Our starting design is an antibody Fv, modelled against the toxin component of a toxin-antitoxin system from Mobiluncus mulieris. Every structure and binding change we discuss comes from computation, not from the bench.

Here is the target: MSKIIPSAYKHGFTDADILCAWDNYVWQIVEVQEPPKVIRLGYDSKARALEVGGVFDSEDWLIIHAMKARKKYLQQVPMPVRGYLL

And here is the design: VH: QVQLVQSGAEVKETGESLNISCKVSGNPLPVQFLSWVRQMPGNGLEWMGRIHVRASYKNYRPSFQGHVTISADKSTSTAYLQWRSLKASDTAMYYCARIYFDRGYSGPSAPILDIWGQGTMVTVSS VL: EIVMTQSPLTLPVTPGAPASISCRSSQSSDYSDGYYFPDWYLQKPGQSPQLLIYLTSKRFSGVPDRFSGSGSGTDFTLKISRVEAEDVGVYYCMQIYEYSDFGQGTRLEIK

This is the structural model for those sequences.
Amino acid sequence: MSKIIPSAYKHGFTDADILCAWDNYVWQIVEVQEPPKVIRLGYDSKARALEVGGVFDSEDWLIIHAMKARKKYLQQVPMPVRGYLL
Amino acid sequence: QVQLVQSGAEVKETGESLNISCKVSGNPLPVQFLSWVRQMPGNGLEWMGRIHVRASYKNYRPSFQGHVTISADKSTSTAYLQWRSLKASDTAMYYCARIYFDRGYSGPSAPILDIWGQGTMVTVSS
Amino acid sequence: EIVMTQSPLTLPVTPGAPASISCRSSQSSDYSDGYYFPDWYLQKPGQSPQLLIYLTSKRFSGVPDRFSGSGSGTDFTLKISRVEAEDVGVYYCMQIYEYSDFGQGTRLEIK
Repeated sequence: MSKIIPSAYKHGFTDADILCAWDNYVWQIVEVQEPPKVIRLGYDSKARALEVGGVFDSEDWLIIHAMKARKKYLQQVPMPVRGYLL
Repeated sequence: QVQLVQSGAEVKETGESLNISCKVSGNPLPVQFLSWVRQMPGNGLEWMGRIHVRASYKNYRPSFQGHVTISADKSTSTAYLQWRSLKASDTAMYYCARIYFDRGYSGPSAPILDIWGQGTMVTVSS
Repeated sequence: EIVMTQSPLTLPVTPGAPASISCRSSQSSDYSDGYYFPDWYLQKPGQSPQLLIYLTSKRFSGVPDRFSGSGSGTDFTLKISRVEAEDVGVYYCMQIYEYSDFGQGTRLEIK
């Protein structure tokens, strides 16, 4: 079960928007292996491409970051998936 | 559960316009991508293009770009394939297919065509 | 565009015998972290296509374990350990890169 912490609201996205992009992600980038830290690239309920950052706590993901997807992450997506992102 | 329901068979003449549809019934995904695939009589499958239903972002195989238009209506979760002027070579079965991102427990997410519509037969005579 | 070349184009098989279908791509099917396309689809007579295998070797939900996929680089194989009557149809490999590119199909027939 994912938990959203205060830092994830910094850019003004709602719980529903953040969870939609997180749960329905198109591509996941692993930033740190231990403990796992990832950036998920997905669309929210309003069809906006978001980057949503999470850290795995021993039982659950903590969502720590959410904003419109930045070029630095979009450029890391392999070609087969890139056409599904803006 | 989730089904892709396509519009009925069409018999047309060259030069006519046509719009065929593909509706996601049941509980569609919050993020929905649909592809169109052509199968000419006696031939294999040809991917034509895809659309993000809510955002209307499109990607076409170049050979179909300019020949067909792919569009969507997000309020009805319906994708469309449209011709402004049909040719006899447009005679084919047309499938829509849902693109789903499988998020396996090991390995990367993967786009797959997991659910297919029943097909729409289009016959174009001169 | 990527050309996917299947072999054979027609494959007659005795019931209960194994079957093997090859697929070669014109360019590497590398996807991510050692994972490769293709995906494999079956179109049974009079039906829409259905997914069998994705990312070379992953069986889709409900697909019997007599179906297996293998390969790497540009050369890939779909195997059916024991062909059954319900396996009749046309098998397509497919690779996603910029577009989704299907092979020309392999028609499996019971002889």

Numbering is sequential along each chain. H: and L: mark the binder's heavy and light chains, and unprefixed residues are the target's.

Let's see how it sits. H:Phe33, H:Arg50, H:Ile99, H:Phe101 and H:Pro111 gather around Tyr84, in a target helix. H:Val31, H:Phe33 and H:His52 meet Tyr43, on a strand. CDR-H3 runs along Asn24 to Trp27, while the light chain covers Trp27 and Met79 to Val81. Each trial starts from, and is compared with, the best design so far, which we call the reference.

## Trial 1

We begin with H:V31F/H:F33Y, and predicted binding is much weaker. Both original residues touch Tyr43, and H:Phe33 also reaches Tyr84. The extra ring and hydroxyl may crowd those tyrosines, but the variant has no reliable placement to inspect.

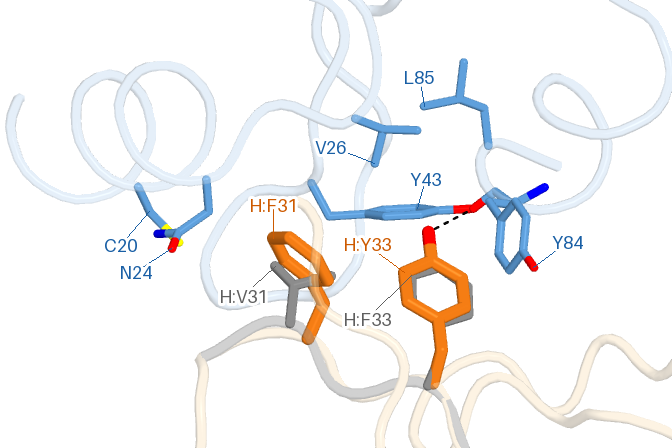
H:V31F/H:F33Y, with old side chains gray, new ones orange, and target residues, including Tyr43 and Tyr84, blue. Only one of the repeated predictions is pictured each time, with dashes for its possible hydrogen bonds; the text counts only contacts that most of the models share.

## Trial 2

With H:R50M, predicted affinity decreases sharply. This CDR-H2 arginine lies against Tyr84 and hydrogen-bonds to the Gly83 backbone. The new pose is uncertain, but methionine's side chain cannot donate that bond, a plausible reason for the loss.

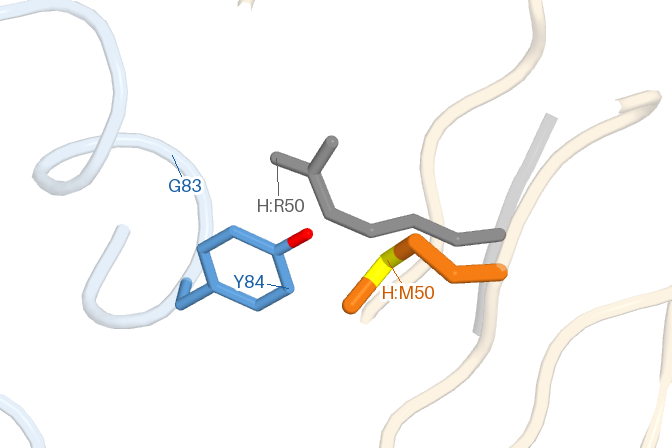
H:R50M beside Gly83 and Tyr84.

## Trial 3

Next, H:H52Y/L:Y97I gives far weaker predicted binding. The histidine meets Tyr43, and the CDR-L3 tyrosine covers Met79 and Pro80. One ring grows and the other disappears; with no dependable pose, we cannot say which matters.

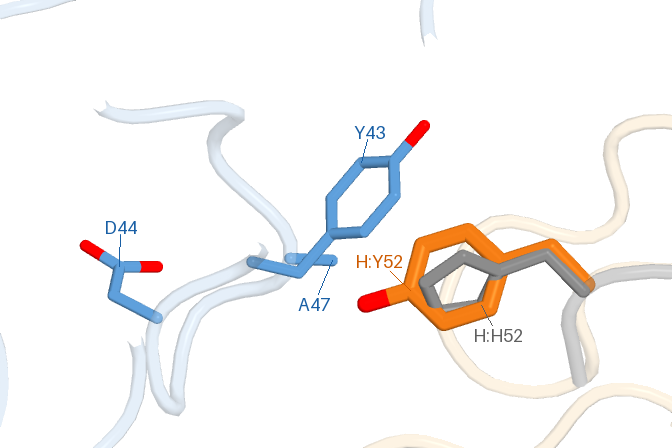
H:H52Y overlaid on the reference pose, near Tyr43, Asp44 and Ala47.

## Trial 4

H:A55F greatly decreases predicted affinity. This CDR-H2 alanine only grazes Ala47. Phenylalanine may ask more than the loop can accommodate, though the resulting complex is too uncertain to show it.

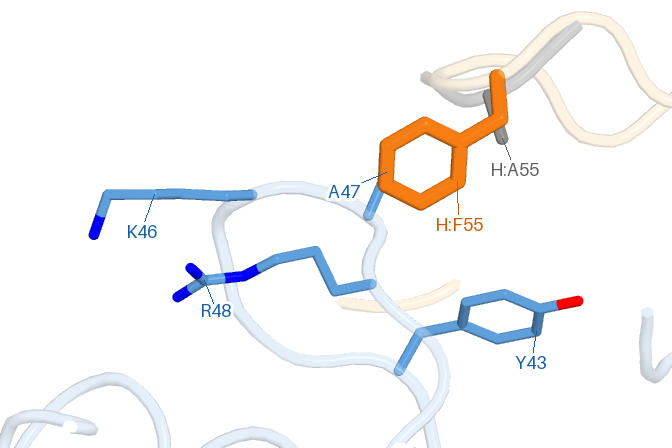
H:A55F overlaid on the reference pose, near Tyr43, Lys46, Ala47 and Arg48.

## Trial 5

Over in CDR-L1, L:Y31T makes predicted binding weaker. Tyrosine spans Trp27, Pro80 and Val81, whereas threonine, presumably too short, keeps no consistent contact. At Trp27, L:Ser32 lets go and L:Tyr35 comes in.

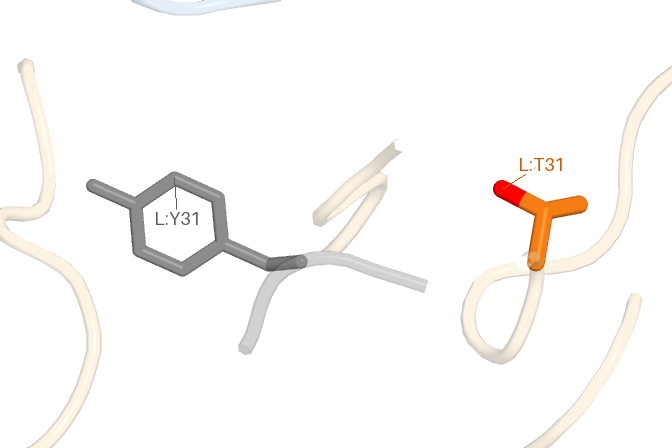
L:Y31T, with the old binder overlaid on the new pose.

## Trial 6

Now take H:F101M: predicted binding is much weaker. This CDR-H3 phenylalanine bridges Val26 and Tyr84. Methionine is also hydrophobic, yet the variant finds no convincing placement, suggesting that the flat, rigid ring matters.

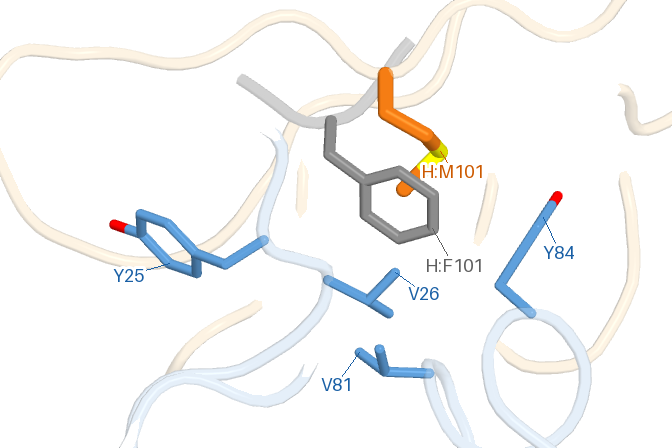
H:F101M among Tyr25, Val26, Val81 and Tyr84.

## Trial 7

For H:I99L/L:Y31F, predicted affinity decreases steeply. The isoleucine touches Tyr84, and the tyrosine meets Trp27, Pro80 and Val81. We have only moved a branch and removed a hydroxyl, yet the pose becomes unreliable. Perhaps the fit at Tyr84 is exacting, but neither replacement is isolated.

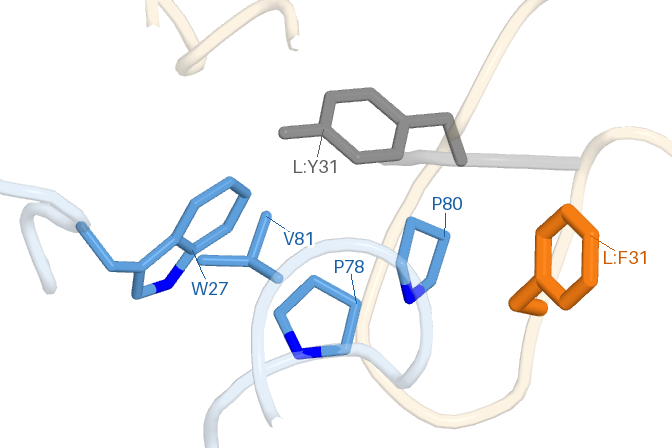
L:Y31F overlaid on the reference pose, near Trp27, Pro80 and Val81.

## Trial 8

H:F33W/H:S109R leaves predicted binding far weaker. In the reference, H:Phe33 links Tyr43 and Tyr84, and H:Ser109 hydrogen-bonds to the Val26 backbone. Either bulkier residue could crowd its site, though we have no trustworthy structure to check.

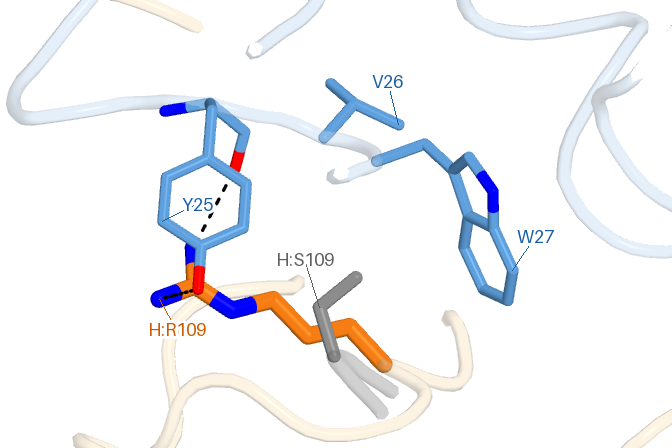
H:S109R beside Tyr25, Val26 and Trp27.

## Trial 9

With L:S32Q, predicted affinity is essentially unchanged. Glutamine rests against Trp27 as serine does, and L:Tyr31 picks up Pro78. The position seems to accept either polar side chain, and the reference keeps serine.

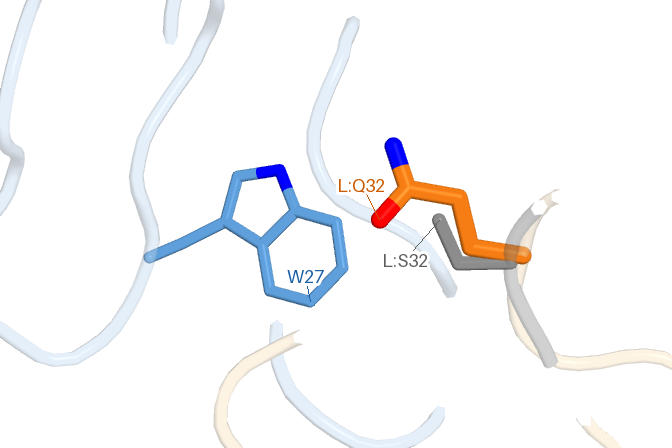
L:S32Q beside Trp27.

## Trial 10

H:Y57F/H:P111T brings a large decrease in predicted affinity. The tyrosine contacts Leu86, and the proline contacts Tyr84. Losing proline might loosen CDR-H3, but the missing hydroxyl could matter too, and the new arrangement is unresolved.

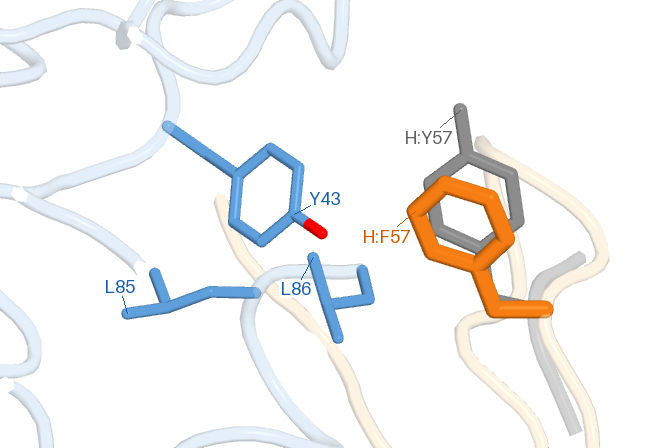
H:Y57F near Tyr43, Leu85 and Leu86.

## Trial 11

Turning to H:R103Y/L:Y31N, we get much weaker predicted binding. The arginine lies along Asn24 and Tyr25, hydrogen-bonding to their backbones, while L:Tyr31 offers its ring to Trp27, Pro80 and Val81. Both patches may suffer, but the variant cannot be placed with confidence.

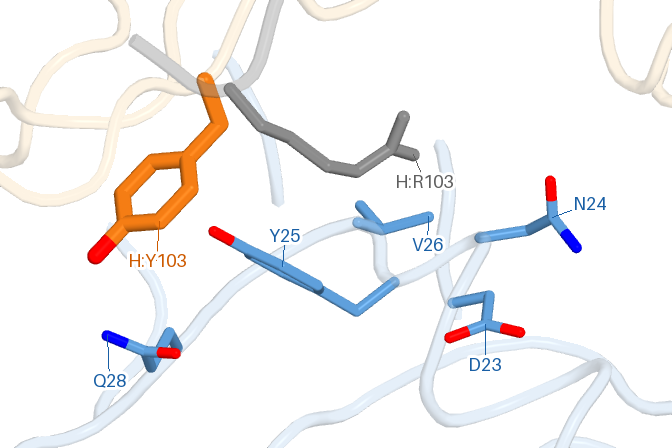
H:R103Y overlaid on the reference pose, near Asn24, Tyr25 and Val26.

## Trial 12

At the same positions, H:R103P/L:Y31F decreases predicted affinity. Phenylalanine keeps the tyrosine's partners. Proline still touches Tyr25, with a backbone hydrogen bond, but gives up Asn24. Farther off, H:Arg50 loses its bond to Gly83, H:Pro111 leaves Tyr84 and L:Ile96 leaves Pro80, which suggests a wider shift in the fit.

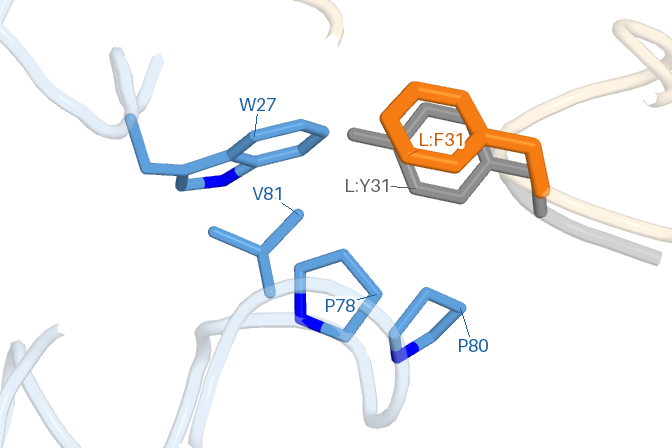
L:Y31F among Trp27, Pro78, Pro80 and Val81.

## Trial 13

With H:F33V/H:F101M, predicted binding is far weaker. Both rings flank Tyr84, and without them no clear pose emerges. H:F101M already costs heavily alone, so we learn little about the valine.

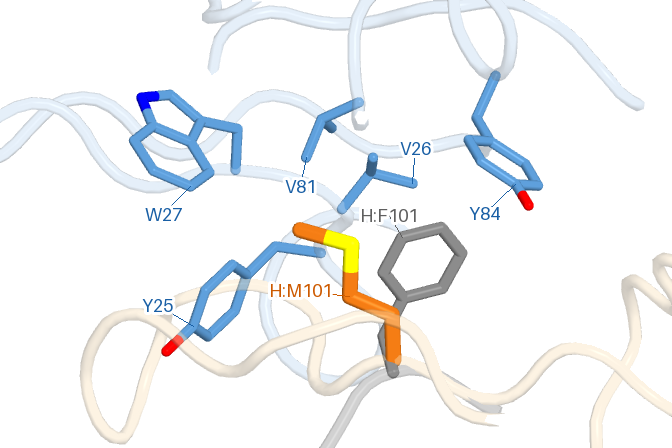
H:F101M overlaid on the reference pose, near Val26, Val81 and Tyr84.

## Trial 14

Back in CDR-H2, H:A55S sharply decreases predicted affinity. The faint touch on Ala47 goes, as does the bond from H:Arg50 to Gly83. The local contact hardly explains so large an effect. Since phenylalanine also fares badly here, alanine may help preserve the loop's shape.

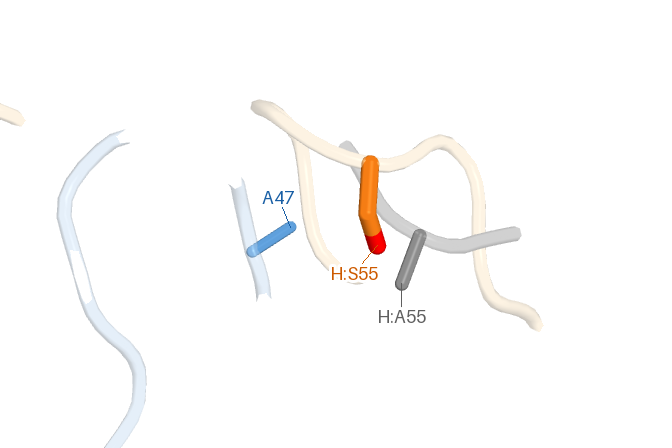
H:A55S beside Ala47.

## Trial 15

Next comes H:S109T/L:D33N, and predicted binding is stronger. Serine's hydrogen bond to the Val26 backbone gives way to threonine nestling against Val26 and Trp27, while H:Pro111 loses Tyr84. An added methyl plausibly suits those hydrophobic neighbours. The light-chain replacement removes a charge, with no lasting target contact before or after, but it could act indirectly, so we cannot divide the credit. Both enter the new reference.

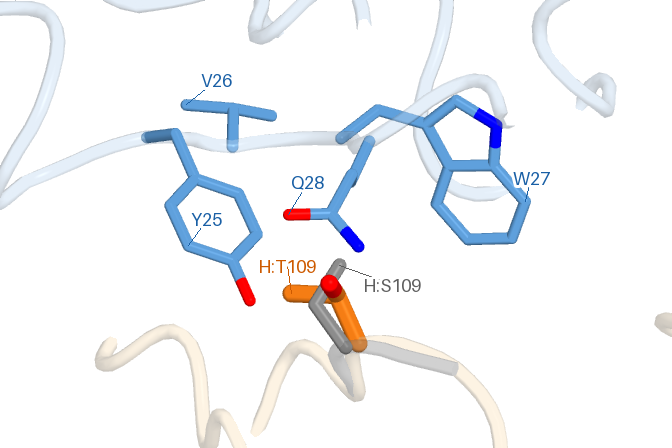
H:S109T alongside Tyr25, Val26, Trp27 and Gln28.

## Trial 16

On that background, H:V31W/H:F101H makes predicted binding much weaker. A bulky ring replaces the valine at Tyr43, and a smaller, polar ring replaces the phenylalanine between Val26 and Tyr84. Either could spoil the fit; the pose is too doubtful to tell.

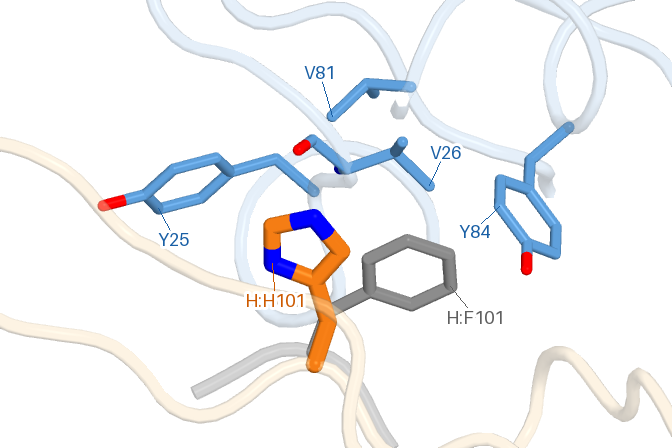
H:F101H overlaid on the reference pose, near Val26, Val81 and Tyr84.

## Trial 17

With L:P38L, predicted affinity increases. Neither proline nor leucine holds a contact with the target, but next door L:Phe37 gains Val81. H:Pro111 moves from Val81 back to Tyr84, and L:Tyr31 releases Pro80 and Val81. Removing proline's backbone constraint may let CDR-L1 settle differently. We carry this replacement forward.

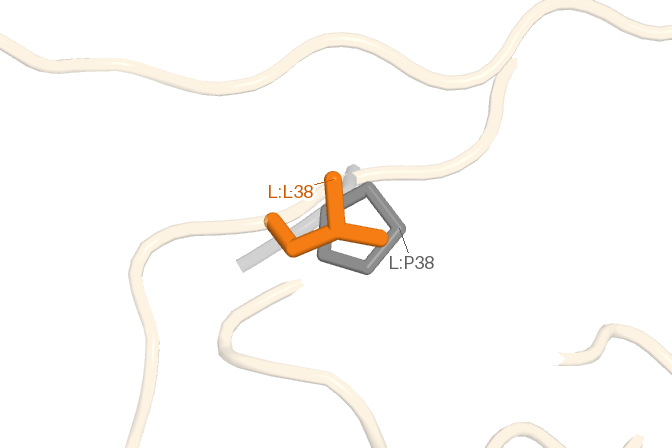
L:P38L in close-up, with no target residue near enough to draw.

## The design and its target

The best design overall combines H:S109T/L:D33N/L:P38L. Its modelled interface is confident, and its predicted binding is much stronger than at the start.

Here is its sequence: VH: QVQLVQSGAEVKETGESLNISCKVSGNPLPVQFLSWVRQMPGNGLEWMGRIHVRASYKNYRPSFQGHVTISADKSTSTAYLQWRSLKASDTAMYYCARIYFDRGYSGPTAPILDIWGQGTMVTVSS VL: EIVMTQSPLTLPVTPGAPASISCRSSQSSDYSNGYYFLDWYLQKPGQSPQLLIYLTSKRFSGVPDRFSGSGSGTDFTLKISRVEAEDVGVYYCMQIYEYSDFGQGTRLEIK

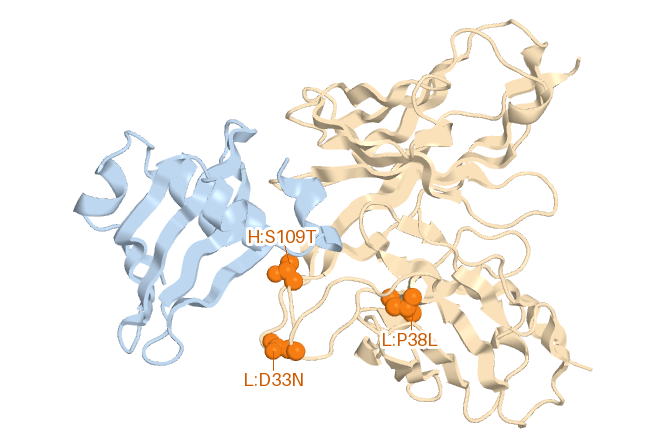
The final complex, with the target pale blue, the binder pale orange and the side chains of H:S109T/L:D33N/L:P38L as orange spheres.

So what does this target want? The predictions favor a snug, largely hydrophobic surround for Tyr84, with an aromatic ring at H:Phe101 and an arginine at H:Arg50 that also bonds to the Gly83 backbone. They support keeping H:Phe33, H:Ile99 and H:Pro111 there, the modestly sized H:Val31 and H:His52 at Tyr43, H:Arg103 along Asn24 and Tyr25, and the L:Tyr97 ring over Met79 and Pro80, although that evidence comes from paired replacements.

They also favor threonine at H:109 against Val26 and Trp27, together with neutral L:Asn33, and leucine at L:38, with neighbouring L:Phe37 covering Pro80 and Val81. The ring of L:Tyr31 appears useful in the starting design, though it drops out of the final interface.

What the predictions disfavor is adding bulk around Tyr43, stripping rings from around Tyr84, and replacing the small H:Ala55, even with something as similar as serine.